# Designing a Minibinder for a TetR Family Regulator

The target was a TetR family transcriptional regulator from Chlorogloeopsis fritschii, and the starting design was a 64-residue minibinder.

Target sequence: MIESMKISESRSKGGRPAKGTAKERMERLLNEATRVFLEYGYGLSSIDILAREAHVAKRTIYQHFGNKAELFGAVVHRLSDSVLAPFPNLSEDTRPIEQVLVAFAQQLITRVTSQEAIGLQRIVIGEASRFPELAKLYYDNGPARAIFALANYLQHQNELGVLELIDANIAAEQFLNMVLGELHRRVLLGVEPVPNSEQVKCRINSAVNLFLRGYGYGCNNTKE

Starting design: DDDDDVLTDEEKAELLEMAAEEMKKYRNDLKAWERLGGKDKRIGDAIRNSLKFFARMAERLRAQ

Here is the predicted structure of the unmutated complex.
Amino acid sequence: MIESMKISESRSKGGRPAKGTAKERMERLLNEATRVFLEYGYGLSSIDILAREAHVAKRTIYQHFGNKAELFGAVVHRLSDSVLAPFPNLSEDTRPIEQVLVAFAQQLITRVTSQEAIGLQRIVIGEASRFPELAKLYYDNGPARAIFALANYLQHQNELGVLELIDANIAAEQFLNMVLGELHRRVLLGVEPVPNSEQVKCRINSAVNLFLRGYGYGCNNTKE
Amino acid sequence: DDDDDVLTDEEKAELLEMAAEEMKKYRNDLKAWERLGGKDKRIGDAIRNSLKFFARMAERLRAQ
């Protein structure tokens, strides 16, 4: 019944696409909001412009997100969801830690240096002094989520004796900074494009190797 | 009609279920954050703000 009803409803409305799930409608709205924010920036993206460009009533935006600030937060949240999507149970991942860290680093670089991610980051940097809420919206919905996911994973590895950590939060920040650091800064500033996949792989392997040695992995004094 | 953007009862129920699932996820994240020592206040605030976002979404949907 479900699929046939969807098909019937879509055709009876003169070519308007079938109503997807409410989640799919929300995703389309987020796609349009992202495009508008990237084109106009935060300050110039009024609710009127967002509603017009997304082809929805302003009421619809308010129903899903409440206000523009919350909508921007949701756009950033979806980006960090894409970083974490391959790792739904990261804290319980049983693969060798090298494989997990390489996979996480690859996903992180890919998503954080995407055109969408860089554009959102530039908006925050350029407009946060005028809109103080932007920095917290970006950080809370983006970097904070990645740091937490990784810290939780590293703490578990420490409990298993794989690593010797003092503070999993600091270790997670160190890892993310080693992976992104200068690579991300150059892309963000527009000095260089994203490096090719081989260059990225080399940077990741170097960062993972240094990180693991730094936290006692495979060392005579730290191995359990 | 359908083009006035009014959410159907089915759509509201779907979004309410999604919000409940997200809130459950963030409550679990908060417990995990406390097990990490609860020291990074910025990260704890981020988890609480995500929880609040979905709680407010649920409130808006129920008020319709």

The binder laid two helices across the target. Its acidic N-terminal end and its C-terminal end sat by the target's Arg16 to Met26 and Val56 to Glu70 regions, while the residues around the turn between its helices gathered on the target's Phe148. All structures and binding changes here were computed by a model, and none was measured.

Each round changed binder residues in the current lead, meaning the best design up to that point.

## Round 1

Aspartate 5 was changed to isoleucine. In the N-terminal loop, Asp5 had rested on the target's Val56 and Ala57 and hydrogen-bonded to the Ala57 backbone.

The variant was predicted to be a far worse binder than the current lead. It had no reliable pose to inspect, but isoleucine's inability to form a side-chain hydrogen bond may have loosened the loop.

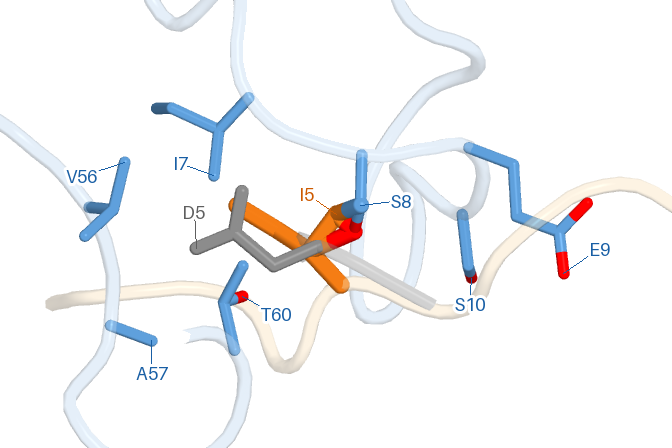
Aspartate 5 to isoleucine near the target's Val56 and Ala57, with the old side chain gray, the new one orange and target residues blue. Here and below, any dashes link polar atoms that lie close in one sampled model; a bond that most other predictions lack is treated as absent in the text.

## Round 2

Glutamate 22 was changed to tyrosine, and methionine 57 to phenylalanine. Glu22, in helix 1, had no steady contact, and Met57, in helix 2, only grazed the target's Met26 and His64.

Predicted affinity was higher, and this variant became the current lead. Tyr22 packed on the target's His77 and Asp81 and hydrogen-bonded to Asp81, while Phe57 settled against Met26 and His64. Both rings probably filled unused space, though their contributions could not be separated.

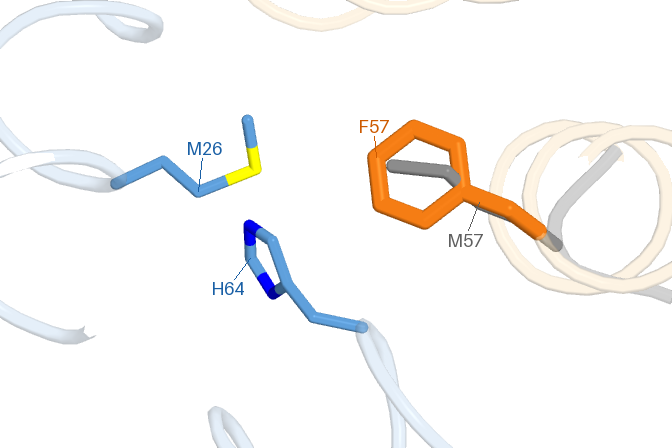
Methionine 57 to phenylalanine beside the target's Met26 and His64.

## Round 3

Arginine 60 was changed to histidine. Near the end of helix 2, Arg60 had lain against the target's Gln63.

The change sharply lowered predicted affinity. His60 packed on the target's Phe65 and Gly66 instead, and the binder's Phe53 and Leu36 lost some packing. The short ring probably could not match arginine's reach and flexibility.

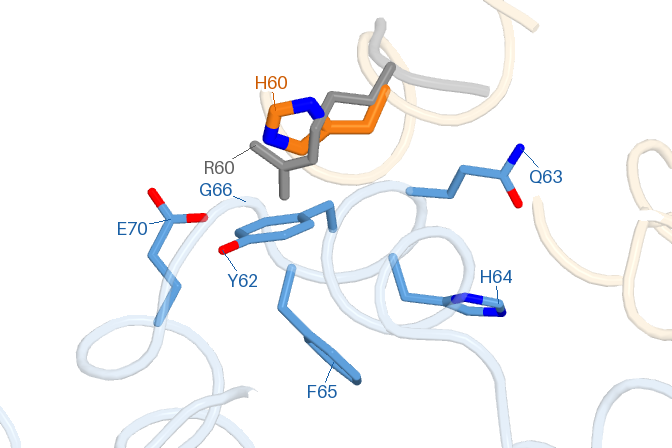
Arginine 60 to histidine along the target's Tyr62 to Gly66.

## Round 4

Tyrosine 22 was changed to phenylalanine. Tyr22 had packed on the target's His77 and Asp81, with a hydrogen bond to Asp81.

The model made this a far worse binder than the current lead. Phe22 hardly reached Asp81 and no longer packed on His77. Since only a hydroxyl was removed, that group probably held a ring of this size in place.

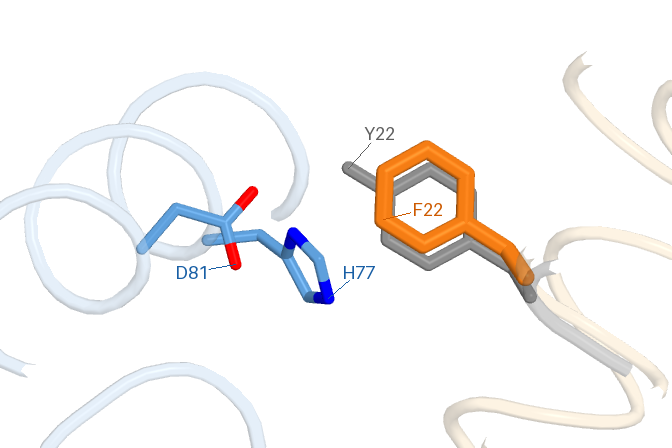
Tyrosine 22 to phenylalanine beside the target's His77 and Asp81.

## Round 5

Aspartate 5 was changed to threonine, and arginine 35 to phenylalanine. Asp5 had bonded to the backbone of the target's Ala57, while Arg35, in helix 1, had no regular partner.

Computed affinity was lower than the current lead's. Thr5 merely brushed the target's Arg59, and Phe35 its Glu159, while the binder's Ala32 and Leu36 lost packing. The missing Ala57 bond echoed round 1, but either change could have been responsible.

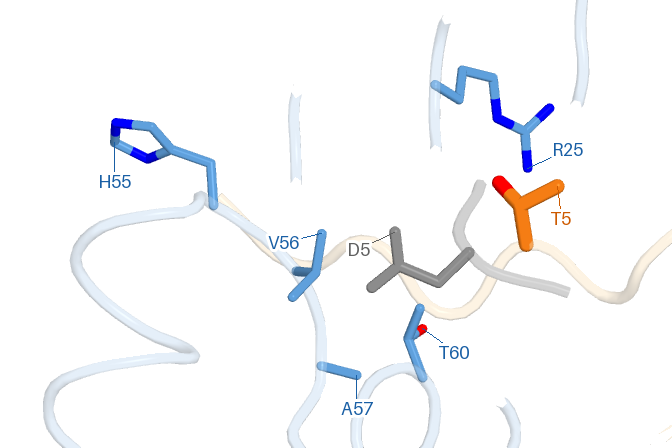
Aspartate 5 to threonine near the target's Val56, Ala57 and Thr60.

## Round 6

Leucine 36 was changed to glutamate, and asparagine 49 to glutamine. Leu36, late in helix 1, had touched the target's Phe148, Ala151, Asn152 and Gln155. Asn49, in helix 2, had hydrogen-bonded to the target's Asp140.

Together the changes greatly lowered expected affinity, leaving no trustworthy pose. Burying a charge against Phe148 was a plausible cost, as was lengthening the side chain that met Asp140.

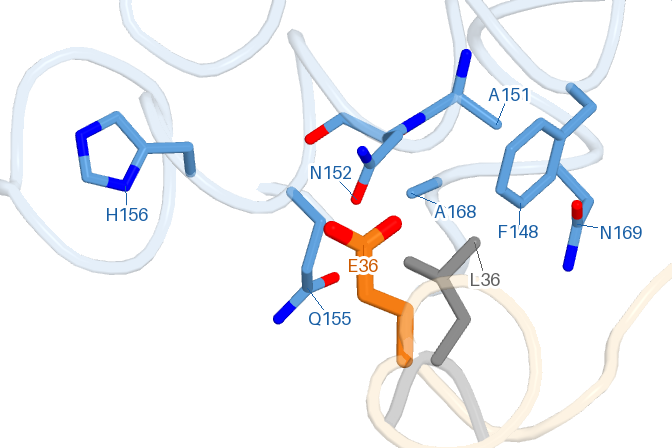
Leucine 36 to glutamate, laid onto the earlier design's pose, near the target's Phe148, Ala151, Asn152 and Gln155.

## Round 7

Serine 50 was changed to leucine. From the middle of helix 2, Ser50 had scarcely reached the target's His77 and Asn141.

The variant was a better predicted binder and became the current lead. Leu50 packed on the target's Asn141 and Arg145, although a few contacts elsewhere lapsed. Polar residues also offer carbon surface to pack against, and leucine probably filled a gap that serine had left.

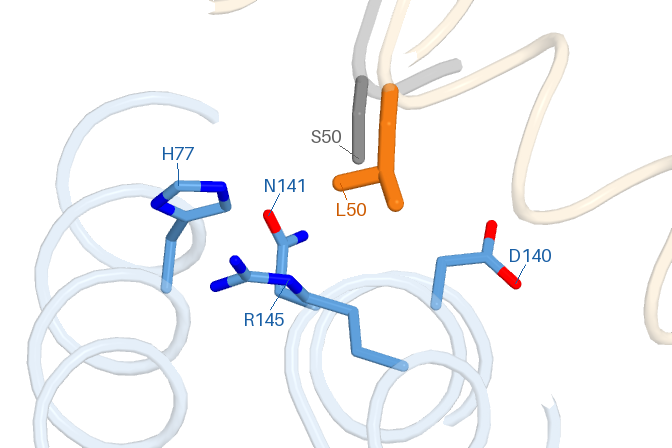
Serine 50 to leucine among the target's His77, Asp140, Asn141 and Arg145.

## Round 8

Tryptophan 33 was changed to glutamate, and phenylalanine 57 to asparagine. Trp33, in helix 1, had packed on the target's Phe148, and Phe57 on its Met26 and His64.

Predicted affinity was far lower, and no dependable pose emerged. Replacing two aromatic rings with smaller polar groups probably weakened two separate patches, though neither could be blamed alone.

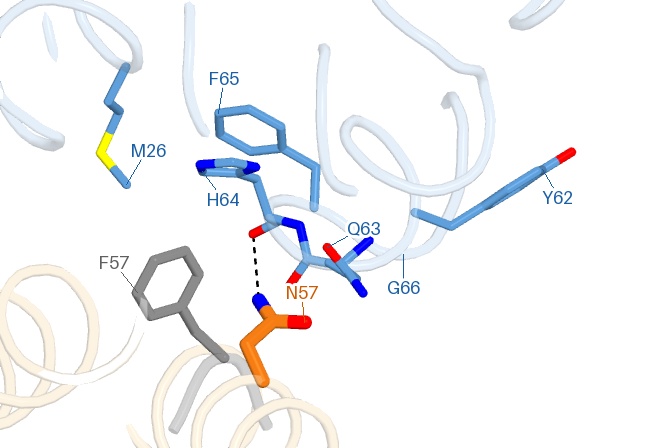
Phenylalanine 57 to asparagine near the target's Met26, His64 and Phe65.

## Round 9

The changes were glutamate 11 to aspartate, tyrosine 22 to glutamate, isoleucine 43 to valine and leucine 50 to asparagine. On the target, Glu11 had touched Ala22 and formed a salt bridge with Arg25, and Tyr22 had met His77 and Asp81. Ile43 had packed on Ala144, Ile147 and Phe148, and Leu50 on Asn141 and Arg145.

This set lowered modelled affinity. Asp11 kept both contacts, but Glu22 only skimmed His77, Val43 retained just Phe148, and Asn50 traded its packing for a bond to the target's Asp140 backbone. The combined loss of packing was the likely cause.

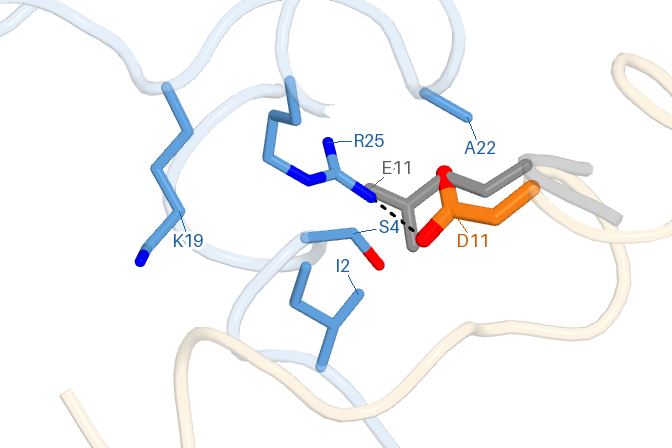
Glutamate 11 to aspartate near the target's Ala22 and Arg25.

## Round 10

Phenylalanine 53 was changed to tyrosine. Phe53, in helix 2, had rested on the target's Glu70 and Ala74.

The variant was predicted to bind about as well as the current lead, which was retained. Tyr53 kept Glu70 but left Ala74. Its hydroxyl found no hydrogen-bond partner on the target and apparently added little.

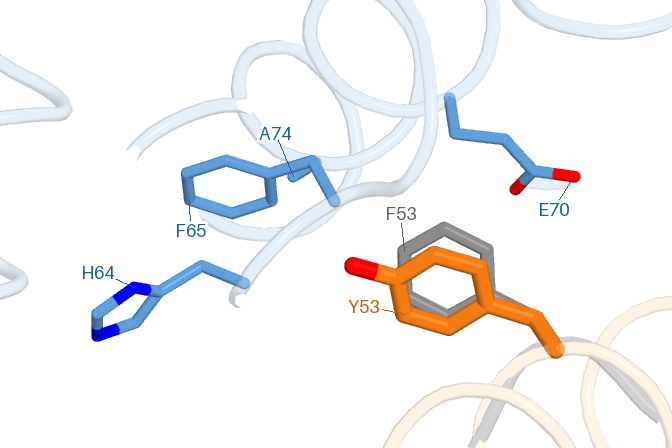
Phenylalanine 53 to tyrosine near the target's Glu70 and Ala74.

## Round 11

Tyrosine 26 was changed to lysine. Tyr26, in helix 1, had hydrogen-bonded to the target's His77 and Arg145.

Expected affinity was far below the current lead's. Lys26 lost both bonds and placed a positive charge near Arg145, and the binder's Tyr22 and Trp33 also lost contacts. Repulsion probably compounded the loss of the bridging hydroxyl.

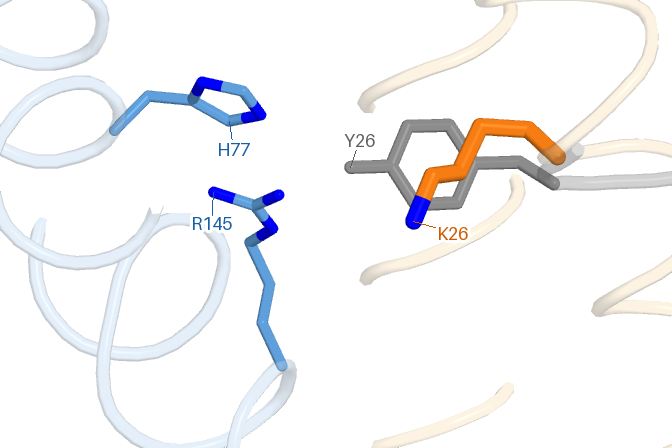
Tyrosine 26 to lysine beside the target's His77 and Arg145.

## Round 12

Tryptophan 33 was changed to tyrosine. Trp33 had lain against the target's Phe148.

The change left predicted affinity near baseline and was not adopted. Tyr33 packed on the same residue, suggesting that either aromatic ring could serve.

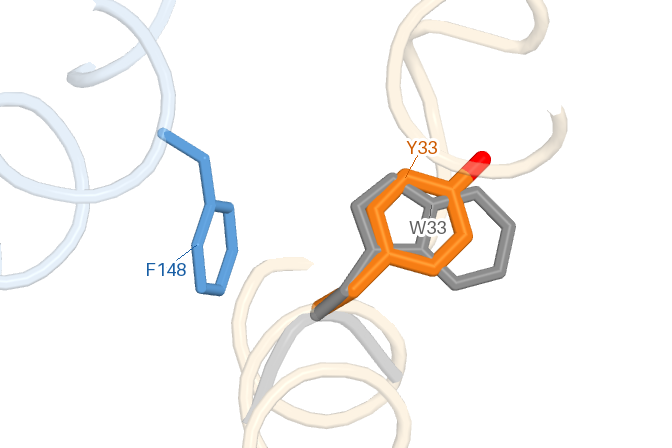
Tryptophan 33 to tyrosine beside the target's Phe148.

## Round 13

The changes were glutamate 11 to aspartate, aspartate 29 to asparagine, aspartate 40 to asparagine and aspartate 45 to glutamate. Glu11 had met the target's Ala22 and Arg25, and Asp29 its Phe148. Asp40, in the turn, had sat near the target's similarly charged Glu173, while Asp45 had no lasting contact.

The model rated this a better binder, and it became the current lead. Asn40 hydrogen-bonded to Glu173 and packed on the target's Asn169, while the other three positions kept their earlier roles. Replacing repulsion with a hydrogen bond was an attractive explanation, but no variant isolated it.

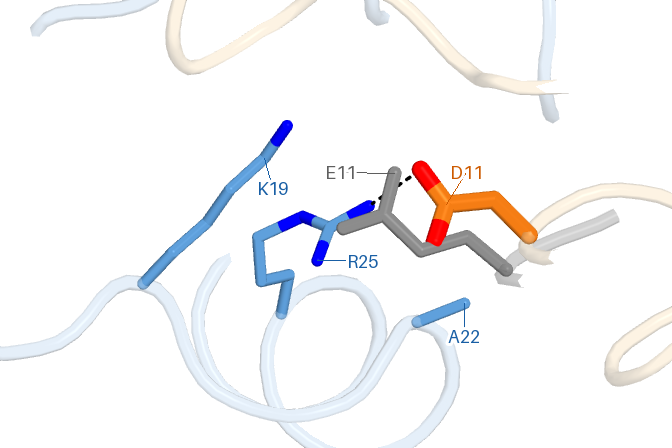
Glutamate 11 to aspartate with the target's Lys19, Ala22 and Arg25.

## Round 14

Valine 6 was changed to tyrosine, and isoleucine 43 to leucine. Val6, in the N-terminal loop, had only fleeting contacts, while Ile43, early in helix 2, had packed on the target's Ala144, Ile147 and Phe148.

Computed affinity was similar, so the current lead stayed. Tyr6 just brushed the target's Arg11, and Leu43 kept Ala144 and Ile147 but lost Phe148. The patch seemed to tolerate another aliphatic side chain of equal size.

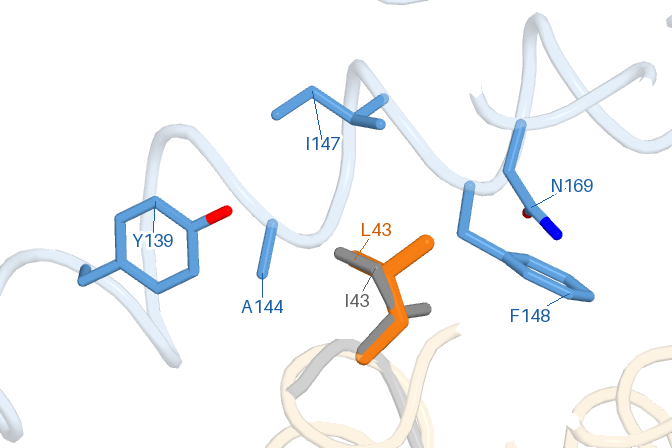
Isoleucine 43 to leucine near the target's Ala144, Ile147 and Phe148.

## Round 15

Glutamate 14 was changed to aspartate, and leucine 15 to glutamine. Both helix 1 residues had packed on the target's Ala22 and Lys23, and Glu14 had hydrogen-bonded to their backbone and to the target's Thr21.

The pair steeply lowered predicted affinity. Asp14 made no steady contact, while Gln15 kept Ala22 and bonded to the target's His64. Aspartate was probably too short to cap the start of that target helix, though Gln15 may have shared the cost.

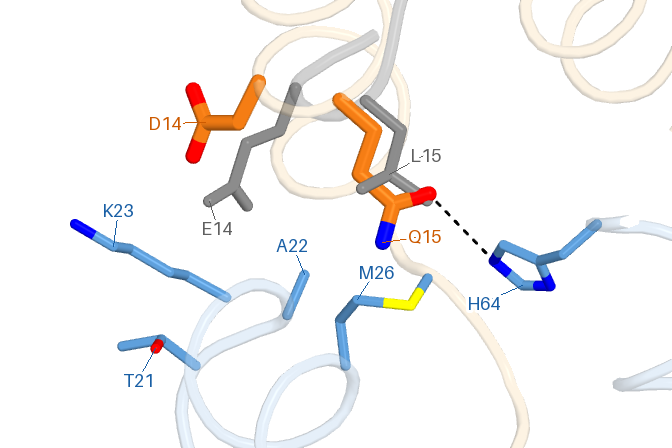
Glutamate 14 to aspartate and leucine 15 to glutamine near the target's Thr21, Ala22, Lys23 and His64.

## Round 16

Tyrosine 22 was changed to tryptophan, and arginine 42 to lysine. Tyr22 had engaged the target's His77 and Asp81. Arg42, in helix 2, had packed on the target's Tyr139 and formed a salt bridge with its Asp140.

The variant was expected to bind about as well as the current lead and was not kept. Trp22 packed on both partners without a hydrogen bond, and Lys42 lost the salt bridge. Unlike phenylalanine, the larger ring may have offset the missing hydroxyl through packing.

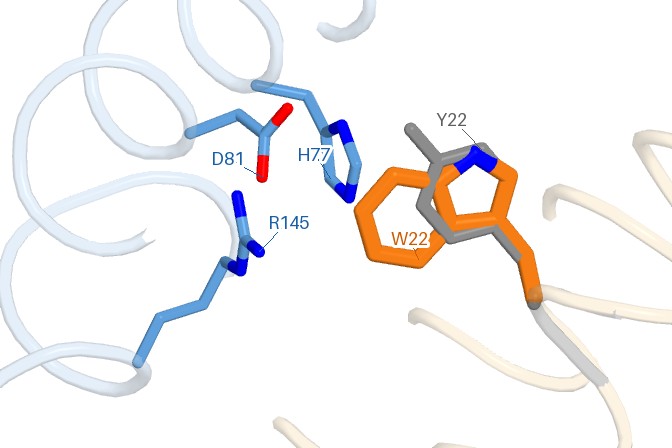
Tyrosine 22 to tryptophan near the target's His77, Asp81 and Arg145.

## Round 17

The changes were aspartate 11 to glutamate, asparagine 29 to aspartate, leucine 50 to alanine and lysine 52 to glycine. On the target, Asp11 had met Ala22 and Arg25, Asn29 had touched Phe148, and Leu50 had packed on Asp140, Asn141 and Arg145. Lys52 had no steady partner.

Modelled affinity was lower. Positions 11 and 29 kept their contacts, but neither Ala50 nor Gly52 held onto the target. Lost packing at position 50 and a helix-weakening glycine were both plausible causes.

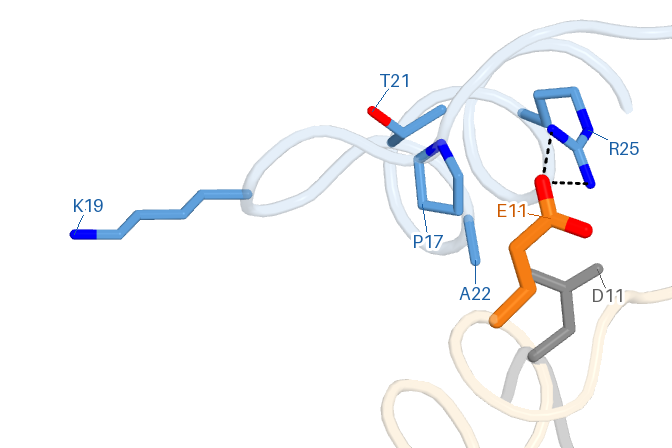
Aspartate 11 to glutamate near the target's Ala22 and Arg25.

## Round 18

Glutamate 14 was changed to serine, and leucine 50 to tryptophan. Glu14 had bonded to the target's Thr21, Ala22 and Lys23, and Leu50 had packed on its Asp140, Asn141 and Arg145.

These changes lowered predicted affinity by a wide margin. Ser14 only grazed Lys23. Trp50 bonded to the Asp140 backbone and packed on the target's Ala144 and Arg145, while the binder's Asn40 lost its bond to the target's Glu173. Shortening residue 14 probably hurt, as in round 15, and the bulky ring may also have shifted the binder.

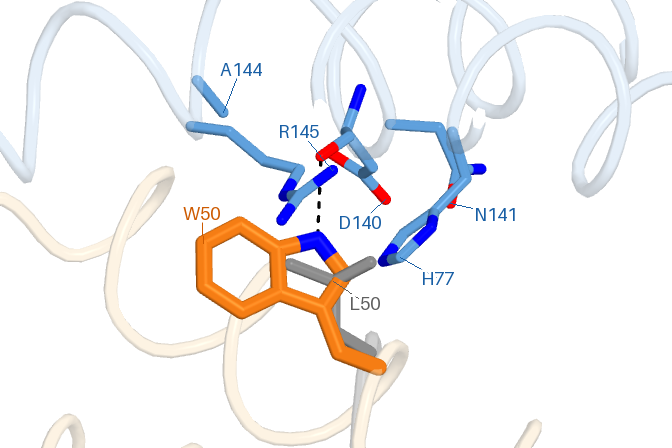
Leucine 50 to tryptophan near the target's Asp140, Asn141, Ala144 and Arg145.

## The final design

The best design came from round 13 and carried Asp11, Tyr22, Asn29, Asn40, Glu45, Leu50 and Phe57. It was predicted to bind far better than the starting design, with a confidently modelled interface.

Final design: DDDDDVLTDEDKAELLEMAAEYMKKYRNNLKAWERLGGKNKRIGEAIRNLLKFFARFAERLRAQ

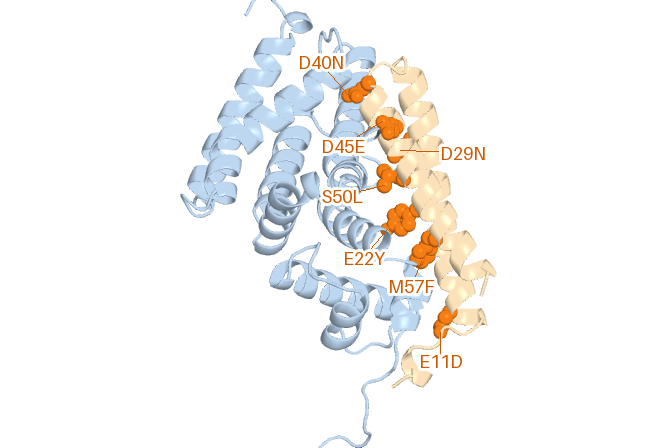
The whole final complex, with the target pale blue, the binder pale orange and side chains that differ from the start as orange spheres.

## What this target wants

The predictions favored nonpolar packing around the target's Phe148, with an aromatic ring at binder position 33, leucine at 36 and isoleucine or leucine at 43. They also favored a medium-sized leucine at 50, against the target's Asn141 and Arg145, and aromatic rings at 53 and 57.

Among polar contacts, they favored the binder's Asp5 and Glu14 against the target's backbone, Tyr26 between the target's His77 and Arg145, and arginine at binder position 60. Binder position 22 suited tyrosine or tryptophan, and position 11 accepted either acid opposite the target's Arg25. Neutral asparagine at binder position 40 appeared to suit the target's Glu173.

The predictions disfavored phenylalanine at binder position 22 and lysine at 26. On evidence from combined changes only, they also argued against shortening residue 14, shrinking or greatly enlarging residue 50, and placing acids at positions 33 and 36.